Minibinder variants against the Paenibacillus exosporium leader peptide

The target is the exosporium leader peptide from Paenibacillus.

Target sequence: MPIQFLDSRISVHSNDFGGSEPLDNLPILIGDIGLQVLGAIPLNTSNVRVALTGTAVIDFAPAVEPEEGILDPTVVTLTIERGGDGTAGTGVMILNQQFNIYRWSTLFPISVSAGDFPPAADVLGQQIRYTLFIATDGYFSLVLAGPAVFNGIASAGST

Starting binder: DYNYMFRGFEIIEIKETENTLKFKLVTNLAGEQIRVVAMISRKGRLYINAHSESEEAAQKLKELLKSNFPEAEVKVVKKGDKYFISLKL

This is the structural model for those sequences.
């Protein structure tokens, strides 16, 4: 039996370089999509899969950088949640990916690829929200320079 | 005494790593809460970085930092609609 396409959604936070949105330990919502999964009901209500991709380019803020032996990595975290109200921690975490940045450089790209198998209860809601958040450990001056984009594709069918 | 060193700020967190002693600080200036990061290296050099939404808050932070660290150079750089404040001592 062929796989059934359900929906494809794109969330564009930024398509450009030169952004200056500061990053710290408070998560920022940078992707927000609602995948329409009604087409899976009733035959594939338990057989929905979602493929998600997200990317962001970060940079160092205009900041004084230590000249000597301070080579501690800064940690940047990308988090994907299913559901919730658009505030970090209100949905079900389906991905938590950390990136260690060890060197002072410009325009550092990060990306994630995630898969999800939403439960039938969420599919019965006909639309499933997915959100992408970015945070840092809060000890380095970083900005979201952009681009920053988040995409999802939902499909149905038995393996 | 770090409370005297960072007078005019509330110290939220102190973290020691192999290489640095790091501080998360907060102050309120021109009606804006400003989060500030400070680091002291193994060689005892002080590095402070912050950002603000308004130019008024940035200039007040510069004056507060100059008061606490009179020998330091304090820079304010506008990038986009934000103001980035830095100190090296």
């Amino acid at each position: 039996m062929p796989i059934q396409f359900l929906d494809s959604r794109i969330s564009v936070h930024s398509n450009d370089f030169g952004g200056s949105e500061p990053l710290d330990n408070l998560p920022i919502l940078i992707g927000d999509i609602g995948l329409q999964v009604l087409g899976a009901i009733p035959l594939n209500t338990s057989n929905v899969r979602v493929a998600l991709t997200g990317t962001a380019v970060i940079d160092f803020a205009p900041a004084v950088e230590p000249e000597e032996g301070i080579l501690d990595p800064t940690v940047v975290t990308l988090t994907i949640e299913r559901g919730g109200d658009g505030t970090a921690g209100t949905g079900v975490m389906i991905l938590n990916q950390q990136f260690n940045i060890y060197r002072w450089s410009t325009l550092f790209p990060i990306s994630v690829s995630a898969g999800d198998f939403p439960p039938a209860a969420d599919v019965l809601g006909q639309q499933i929200r997915y959100t992408l958040f970015i945070a840092t450990d809060g000890y380095f001056s970083l900005v979201l320079a952009g681009p920053a984009v988040f995409n999802g594709i939902a499909s149905a069918g038995s393996t | 005494d770090y409370n005297y060193m960072f007078r005019g700020f509330e110290i939220i967190e102190i973290k020691e790593t192999e290489n640095t002693l790091k501080f998360k600080l907060v102050t309120n200036l021109a009606g804006e809460q400003i989060r500030v990061v400070a680091m002291i290296s193994r060689k005892g050099r002080l590095y402070i970085n912050a950002h603000s939404e308004s130019e008024e808050a940035a200039q007040k932070l510069k004056e507060l930092l100059k008061s606490n660290f009179p020998e330091a150079e304090v820079k304010v750089v506008k990038k986009g609609d934000k103001y980035f404040i830095s100190l090296k001592l």

All structures and outcomes here are computed rather than measured, with each effect derived by comparing predicted interfaces.

T20R changes a threonine on binder strand 2 that hydrogen-bonds to target Asp72. One would expect this variant to bind about as tightly as the starting design, which remains the incumbent, meaning the best design so far. Arg20 forms a salt bridge with target Asp72, but the one between binder Arg45 and target Glu67 disappears, so gain and loss may cancel.

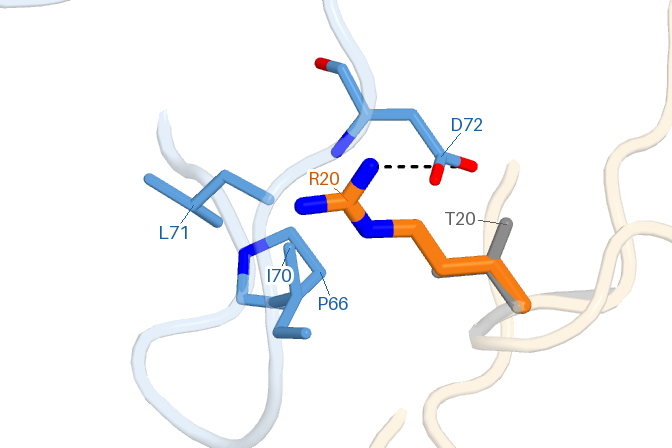
T20R beside target Leu71 and Asp72, with the old side chain in gray, the new one in orange and target residues in blue. Dashes in these pictures mark polar contacts in a single prediction; the text goes by what most predictions agree on, which may be fewer bonds.

K82W replaces a lysine on binder strand 6 that rests against target Pro22. If we introduce it, the prediction is tighter binding, and the variant becomes the incumbent. Trp82 meets the same proline, and its broad aromatic face probably covers that nonpolar ring better than a flexible lysine can. Polar contacts also rearrange elsewhere, with binder Lys75 gaining a salt bridge to target Glu65 and binder Lys22 losing one to target Asp72.

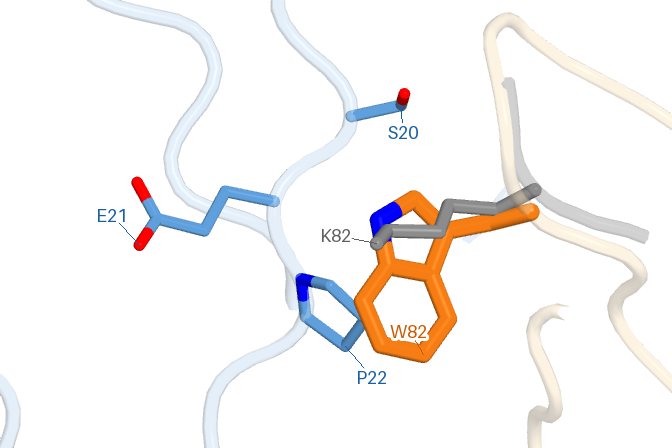
K82W with target Ser20, Glu21 and Pro22.

F84D alters a phenylalanine on binder strand 6 that nestles among target Ser20, Pro22, Ala61, Pro62 and Val143. With this mutation, the binder is expected to bind far less tightly, and Phe84 stays. The variant cannot be placed reliably on the target, so its contacts are unknown. A small charged group probably both underfills this largely nonpolar patch and is costly to remove from water.

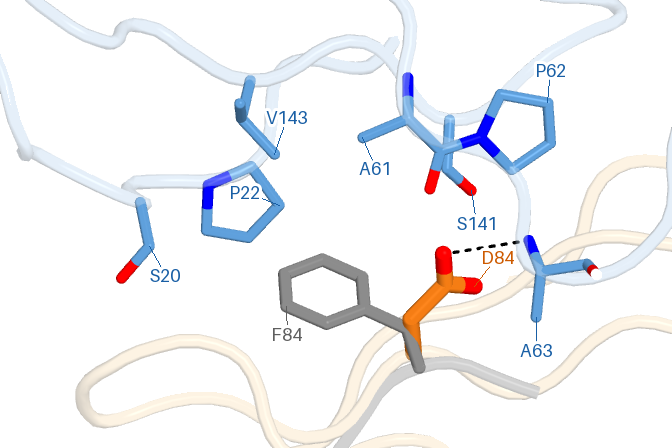
F84D with target Pro22, Ala61, Pro62 and Val143.

E13F+K22I changes the binder around target Tyr139, which hydrogen-bonds to binder Glu13 on strand 1 and touches binder Lys22 on strand 2. As far as predicted binding goes, the pair is neutral and is not kept. Ile22 still touches the tyrosine, while Phe13 finds no lasting partner. New salt bridges from binder Arg45 and Lys88 to target Glu67 may offset the lost hydrogen bond.

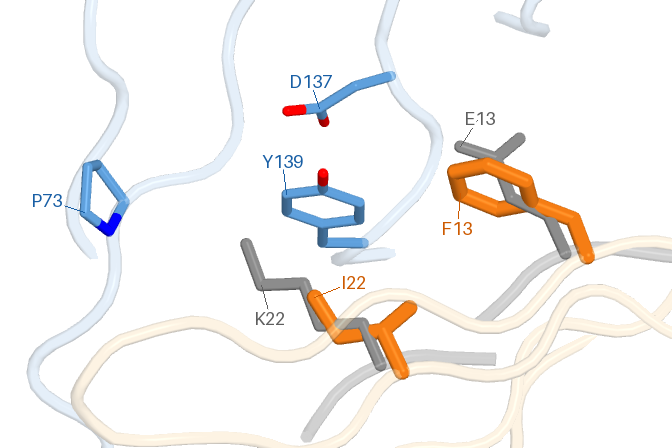
E13F+K22I with target Pro73, Asp137 and Tyr139.

K24P+K75E replaces two binder lysines. Lys24, on strand 2, hydrogen-bonds to the backbone of target Asp137 and lies against target Gly138 and Tyr139, while Lys75, on strand 5, pairs with target Glu65. One would expect this variant to bind about as tightly as the incumbent, which stays. Neither new residue holds a stable contact, but the binder shifts, bringing its Arg35, Met39 and Ser41 to target Asn25, Pro66 and Glu68, respectively. These contacts may compensate.

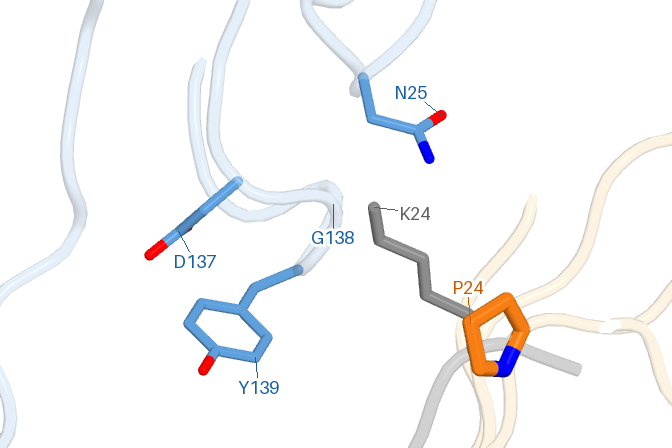
K24P with target Asp137, Gly138 and Tyr139.

K24R+H51D changes the same binder Lys24, along with His51 on strand 4, which touches target Pro22. If we introduce both, predicted binding holds steady, and neither is carried forward. Arg24 keeps the backbone hydrogen bond and the tyrosine contact and also reaches target Asn25, while Asp51 still touches the proline. Preserving so much of the old arrangement probably explains the tie.

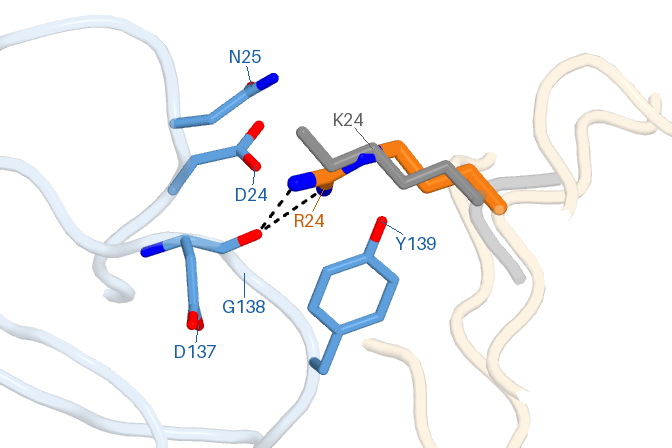
K24R with target Asn25, Asp137 and Tyr139.

K15Y replaces a lysine on binder strand 1 that leans on target Tyr139. With it, the binder is expected to bind about as tightly, so the incumbent stands. Tyr15 meets the same target residue, apparently offering little beyond what the hydrocarbon part of lysine already supplies.

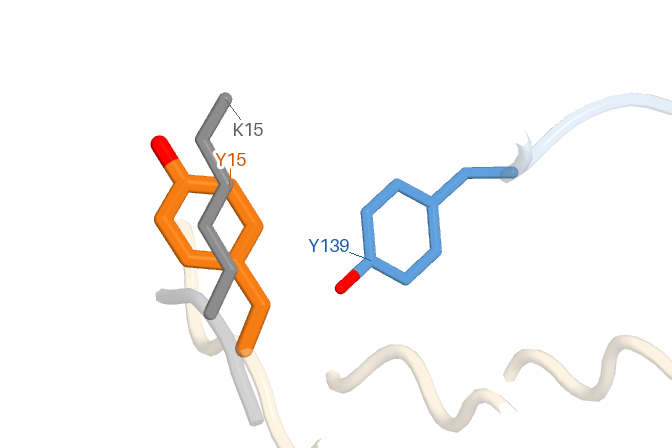
K15Y with target Tyr139.

K22V+S86L changes binder Lys22, next to target Tyr139, and binder Ser86 on strand 6, which touches target Ala63 and hydrogen-bonds to its backbone. For predicted binding, the pair is detrimental, and it is dropped. Both new side chains keep their neighbours, but leucine cannot make the serine's hydrogen bond, and the bond from binder Glu13 to target Tyr139 also goes. These losses may matter, though neither mutation can be blamed alone.

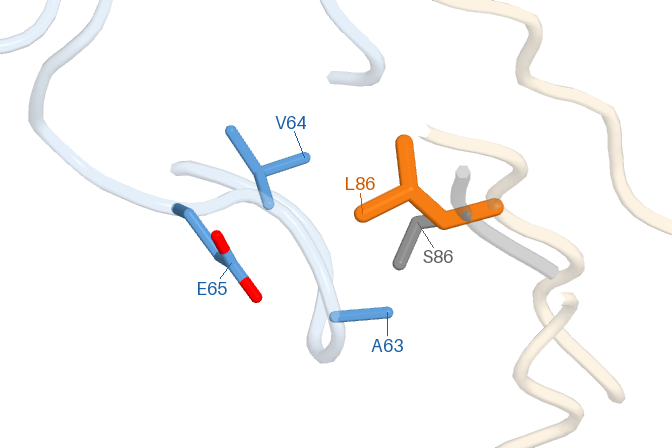
S86L with target Ala63, Val64 and Glu65.

T20Y revisits binder Thr20, which in the incumbent touches target Leu71 and hydrogen-bonds to the backbone of target Asp72. One would expect much the same binding from this variant, and it is not kept. Tyr20 lies against target Pro66 and Leu71 in a shifted pose. Binder Glu13 and Lys15 lose contacts with target Tyr139 while new packing appears elsewhere, suggesting an even trade.

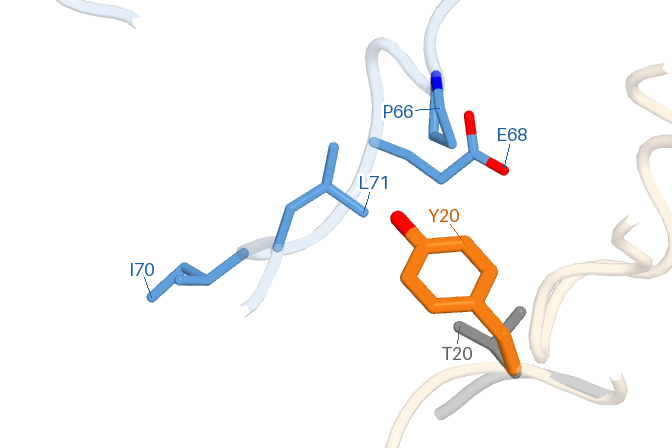
T20Y with target Pro66, Ile70 and Leu71, the old binder laid onto the new pose.

N19I changes a binder loop asparagine that touches target Ile70 and hydrogen-bonds to target Asp72 through both backbone and side chain. If we introduce it, we see no real change in modelled binding, and Asn19 stays. Ile19 rests against target Leu71 and Asp72 without those bonds. Binder Thr20 and Lys22 pick up polar contacts with that aspartate, which may make up the difference.

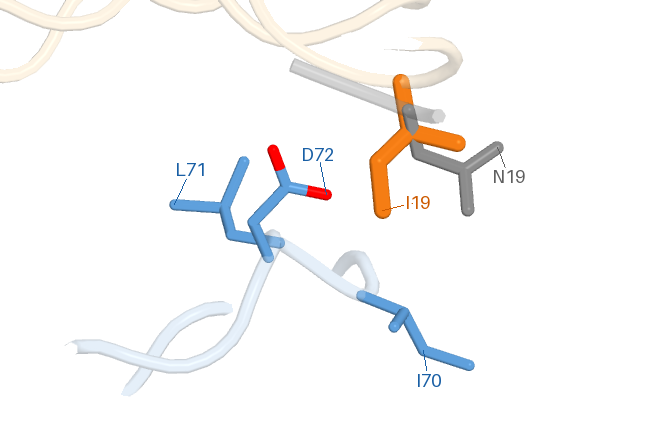
N19I with target Ile70, Leu71 and Asp72.

K43R+K88M replaces binder Lys43, a loop residue with no persistent target contact, and binder Lys88 on strand 6, which only grazes target Pro66. With these mutations, the binder is expected to bind about as tightly, and the incumbent is unchanged. Arg43 remains unengaged and Met88 just brushes target Glu65, so there is probably little to gain or lose.

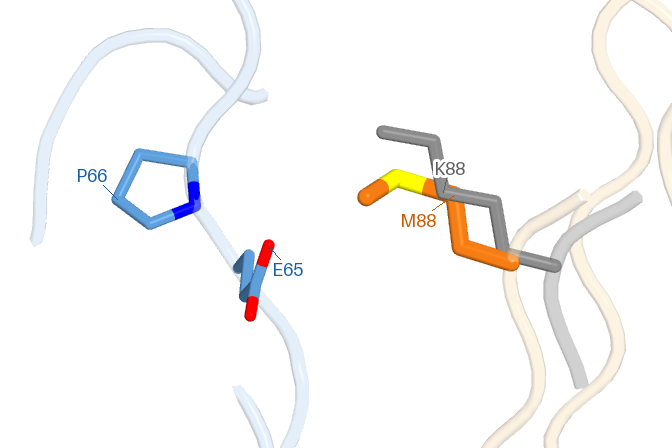
K88M with target Glu65 and Pro66.

F84M puts methionine in place of the binder ring that sits among target Ser20, Pro22, Ala61, Pro62 and Val143. As far as computed binding goes, it is detrimental, and Phe84 is retained. Of those partners, Met84 keeps only target Pro22. Being nonpolar seems insufficient here, as it may take a broad, rigid ring to span the patch.

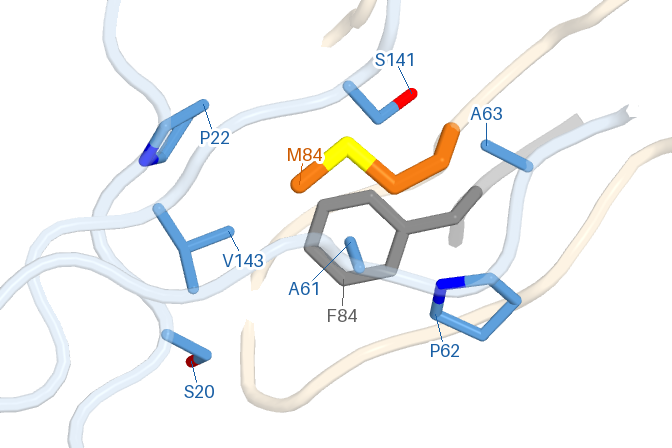
F84M with target Ser20, Pro22, Pro62 and Val143.

N19L+K24L replaces binder Asn19 and Lys24, which hydrogen-bond to target Asp72 and the backbone of target Asp137, respectively. One would expect this variant to roughly match the incumbent in binding, and it is set aside. Leu19 lies against target Leu71 and Asp72, and Leu24 against target Tyr139. The lost bonds may be worth little overall, as is common where water competes for the same groups.

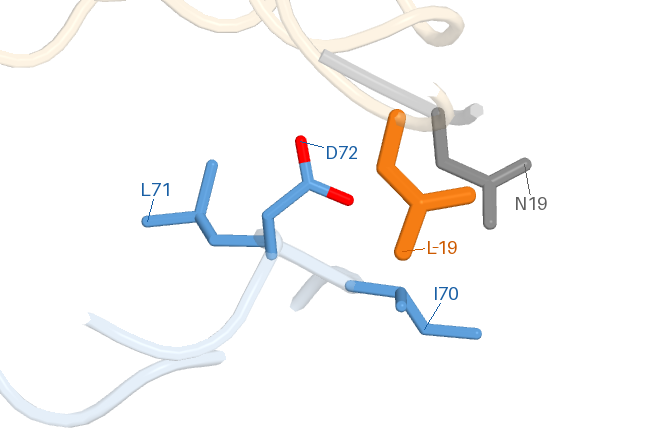
N19L with target Ile70, Leu71 and Asp72.

T20E puts an acid in place of binder Thr20, which contacts target Leu71 and the backbone of target Asp72. If we introduce it, predicted binding tightens, giving a new incumbent with K82W+T20E. Glu20 keeps the backbone hydrogen bond and adds a salt bridge to target Arg103. That pairing likely outweighs the repulsion from nearby target Asp72, and neither arginine nor tyrosine at this position can supply it.

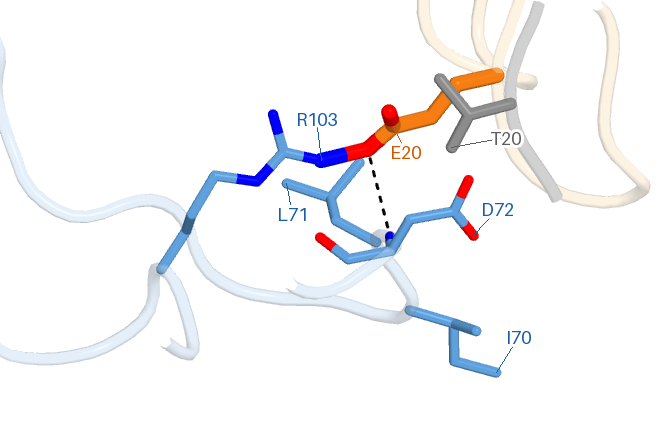
T20E with target Leu71, Asp72 and Arg103.

K24R+V37G changes binder Lys24, which contacts target Asp137, Gly138 and Tyr139, and binder Val37 on strand 3, which touches the same tyrosine. With both, the binder is expected to bind more tightly, and they join the incumbent. Arg24 lies along target Asn25, Gly138 and Tyr139 without the backbone hydrogen bond, while Gly37 hardly reaches the target. Binder Arg35 and Met39 gain contacts with target Leu26 and Tyr139, respectively, and binder Arg45 pairs with target Glu67. Removing the valine may let its neighbours settle closer. K24R is neutral alongside H51D, which hints at a role for Gly37, but neither mutation is tested alone.

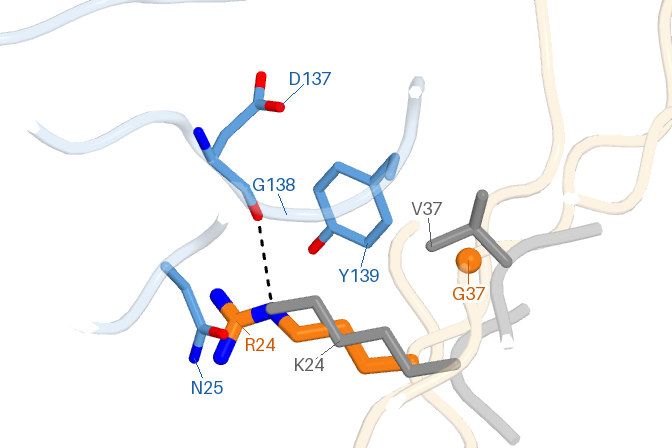
K24R+V37G with target Asn25, Gly138 and Tyr139.

R35I+F84Y alters binder Arg35 on strand 3, which forms a salt bridge with target Asp24 and touches target Leu26, and binder Phe84 in its nonpolar patch. In terms of predicted binding, the pair is detrimental and is dropped. Ile35 has no stable contact, whereas Tyr84 keeps most of the ring's packing and hydrogen-bonds to the backbone of target Ser20. The lost salt bridge is a plausible cause, although a cost from burying the hydroxyl cannot be excluded.

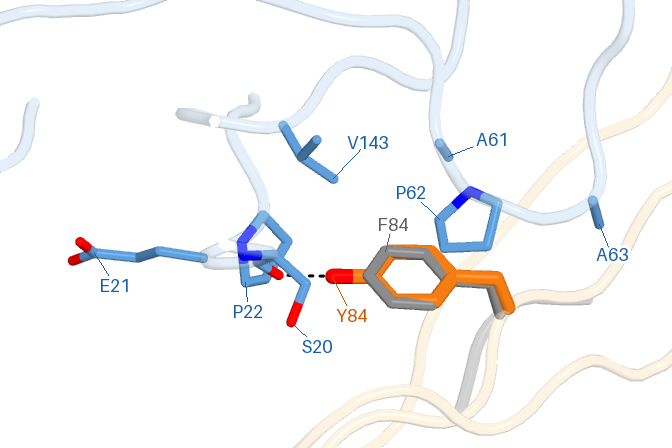
F84Y with target Ser20, Pro22, Pro62 and Val143.

E20L+V77W replaces binder Glu20, the partner of target Arg103 and the target Asp72 backbone, and binder Val77 on strand 5, which touches target Pro62 and Ala63. One would expect this variant to bind about as tightly as the incumbent, which stays. Leu20 touches target Ile70 and Asp72 but loses the polar bonds, while Trp77 keeps the valine's partners and extends to target Val64. The added packing may balance the lost salt bridge.

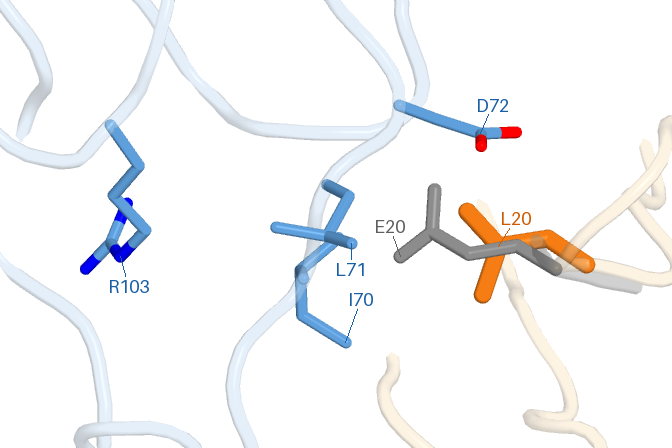
E20L with target Ile70, Asp72 and Arg103.

The best design overall carries T20E+K24R+V37G+K82W. It is predicted to bind far better than the starting design, and its interface is modelled with confidence.

Final binder: DYNYMFRGFEIIEIKETENELKFRLVTNLAGEQIRVGAMISRKGRLYINAHSESEEAAQKLKELLKSNFPEAEVKVVKKGDWYFISLKL

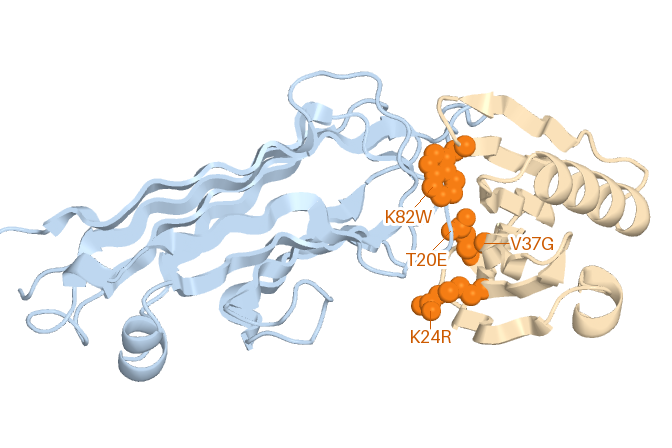
The whole final complex, with the target in pale blue, the binder in pale orange and side chains that differ from the start as orange spheres.

The predictions favor a binder that lays aromatic side chains against the target's loop prolines. Binder position 84 is the clearest case, with phenylalanine spanning target Pro22, Ala61, Pro62 and Val143, and tryptophan at binder position 82 is preferred to lysine against target Pro22. Around this patch, they favor complementary charges: glutamate at binder position 20 for target Arg103 and, less certainly, arginine at binder position 35 for target Asp24. Near target Tyr139, they favor binder Arg24 and Gly37 as a pair.

The main thing to avoid is losing the ring at binder position 84, where methionine weakens predicted binding and aspartate weakens it greatly. K22V+S86L and R35I+F84Y are also disfavored, which suggests caution in trading polar partners of target Asp24 or the target Ala63 backbone for aliphatic groups. Binder positions 13, 15, 19, 43 and 88 tolerate the mutations tried, some only in pairs, with no predicted gain.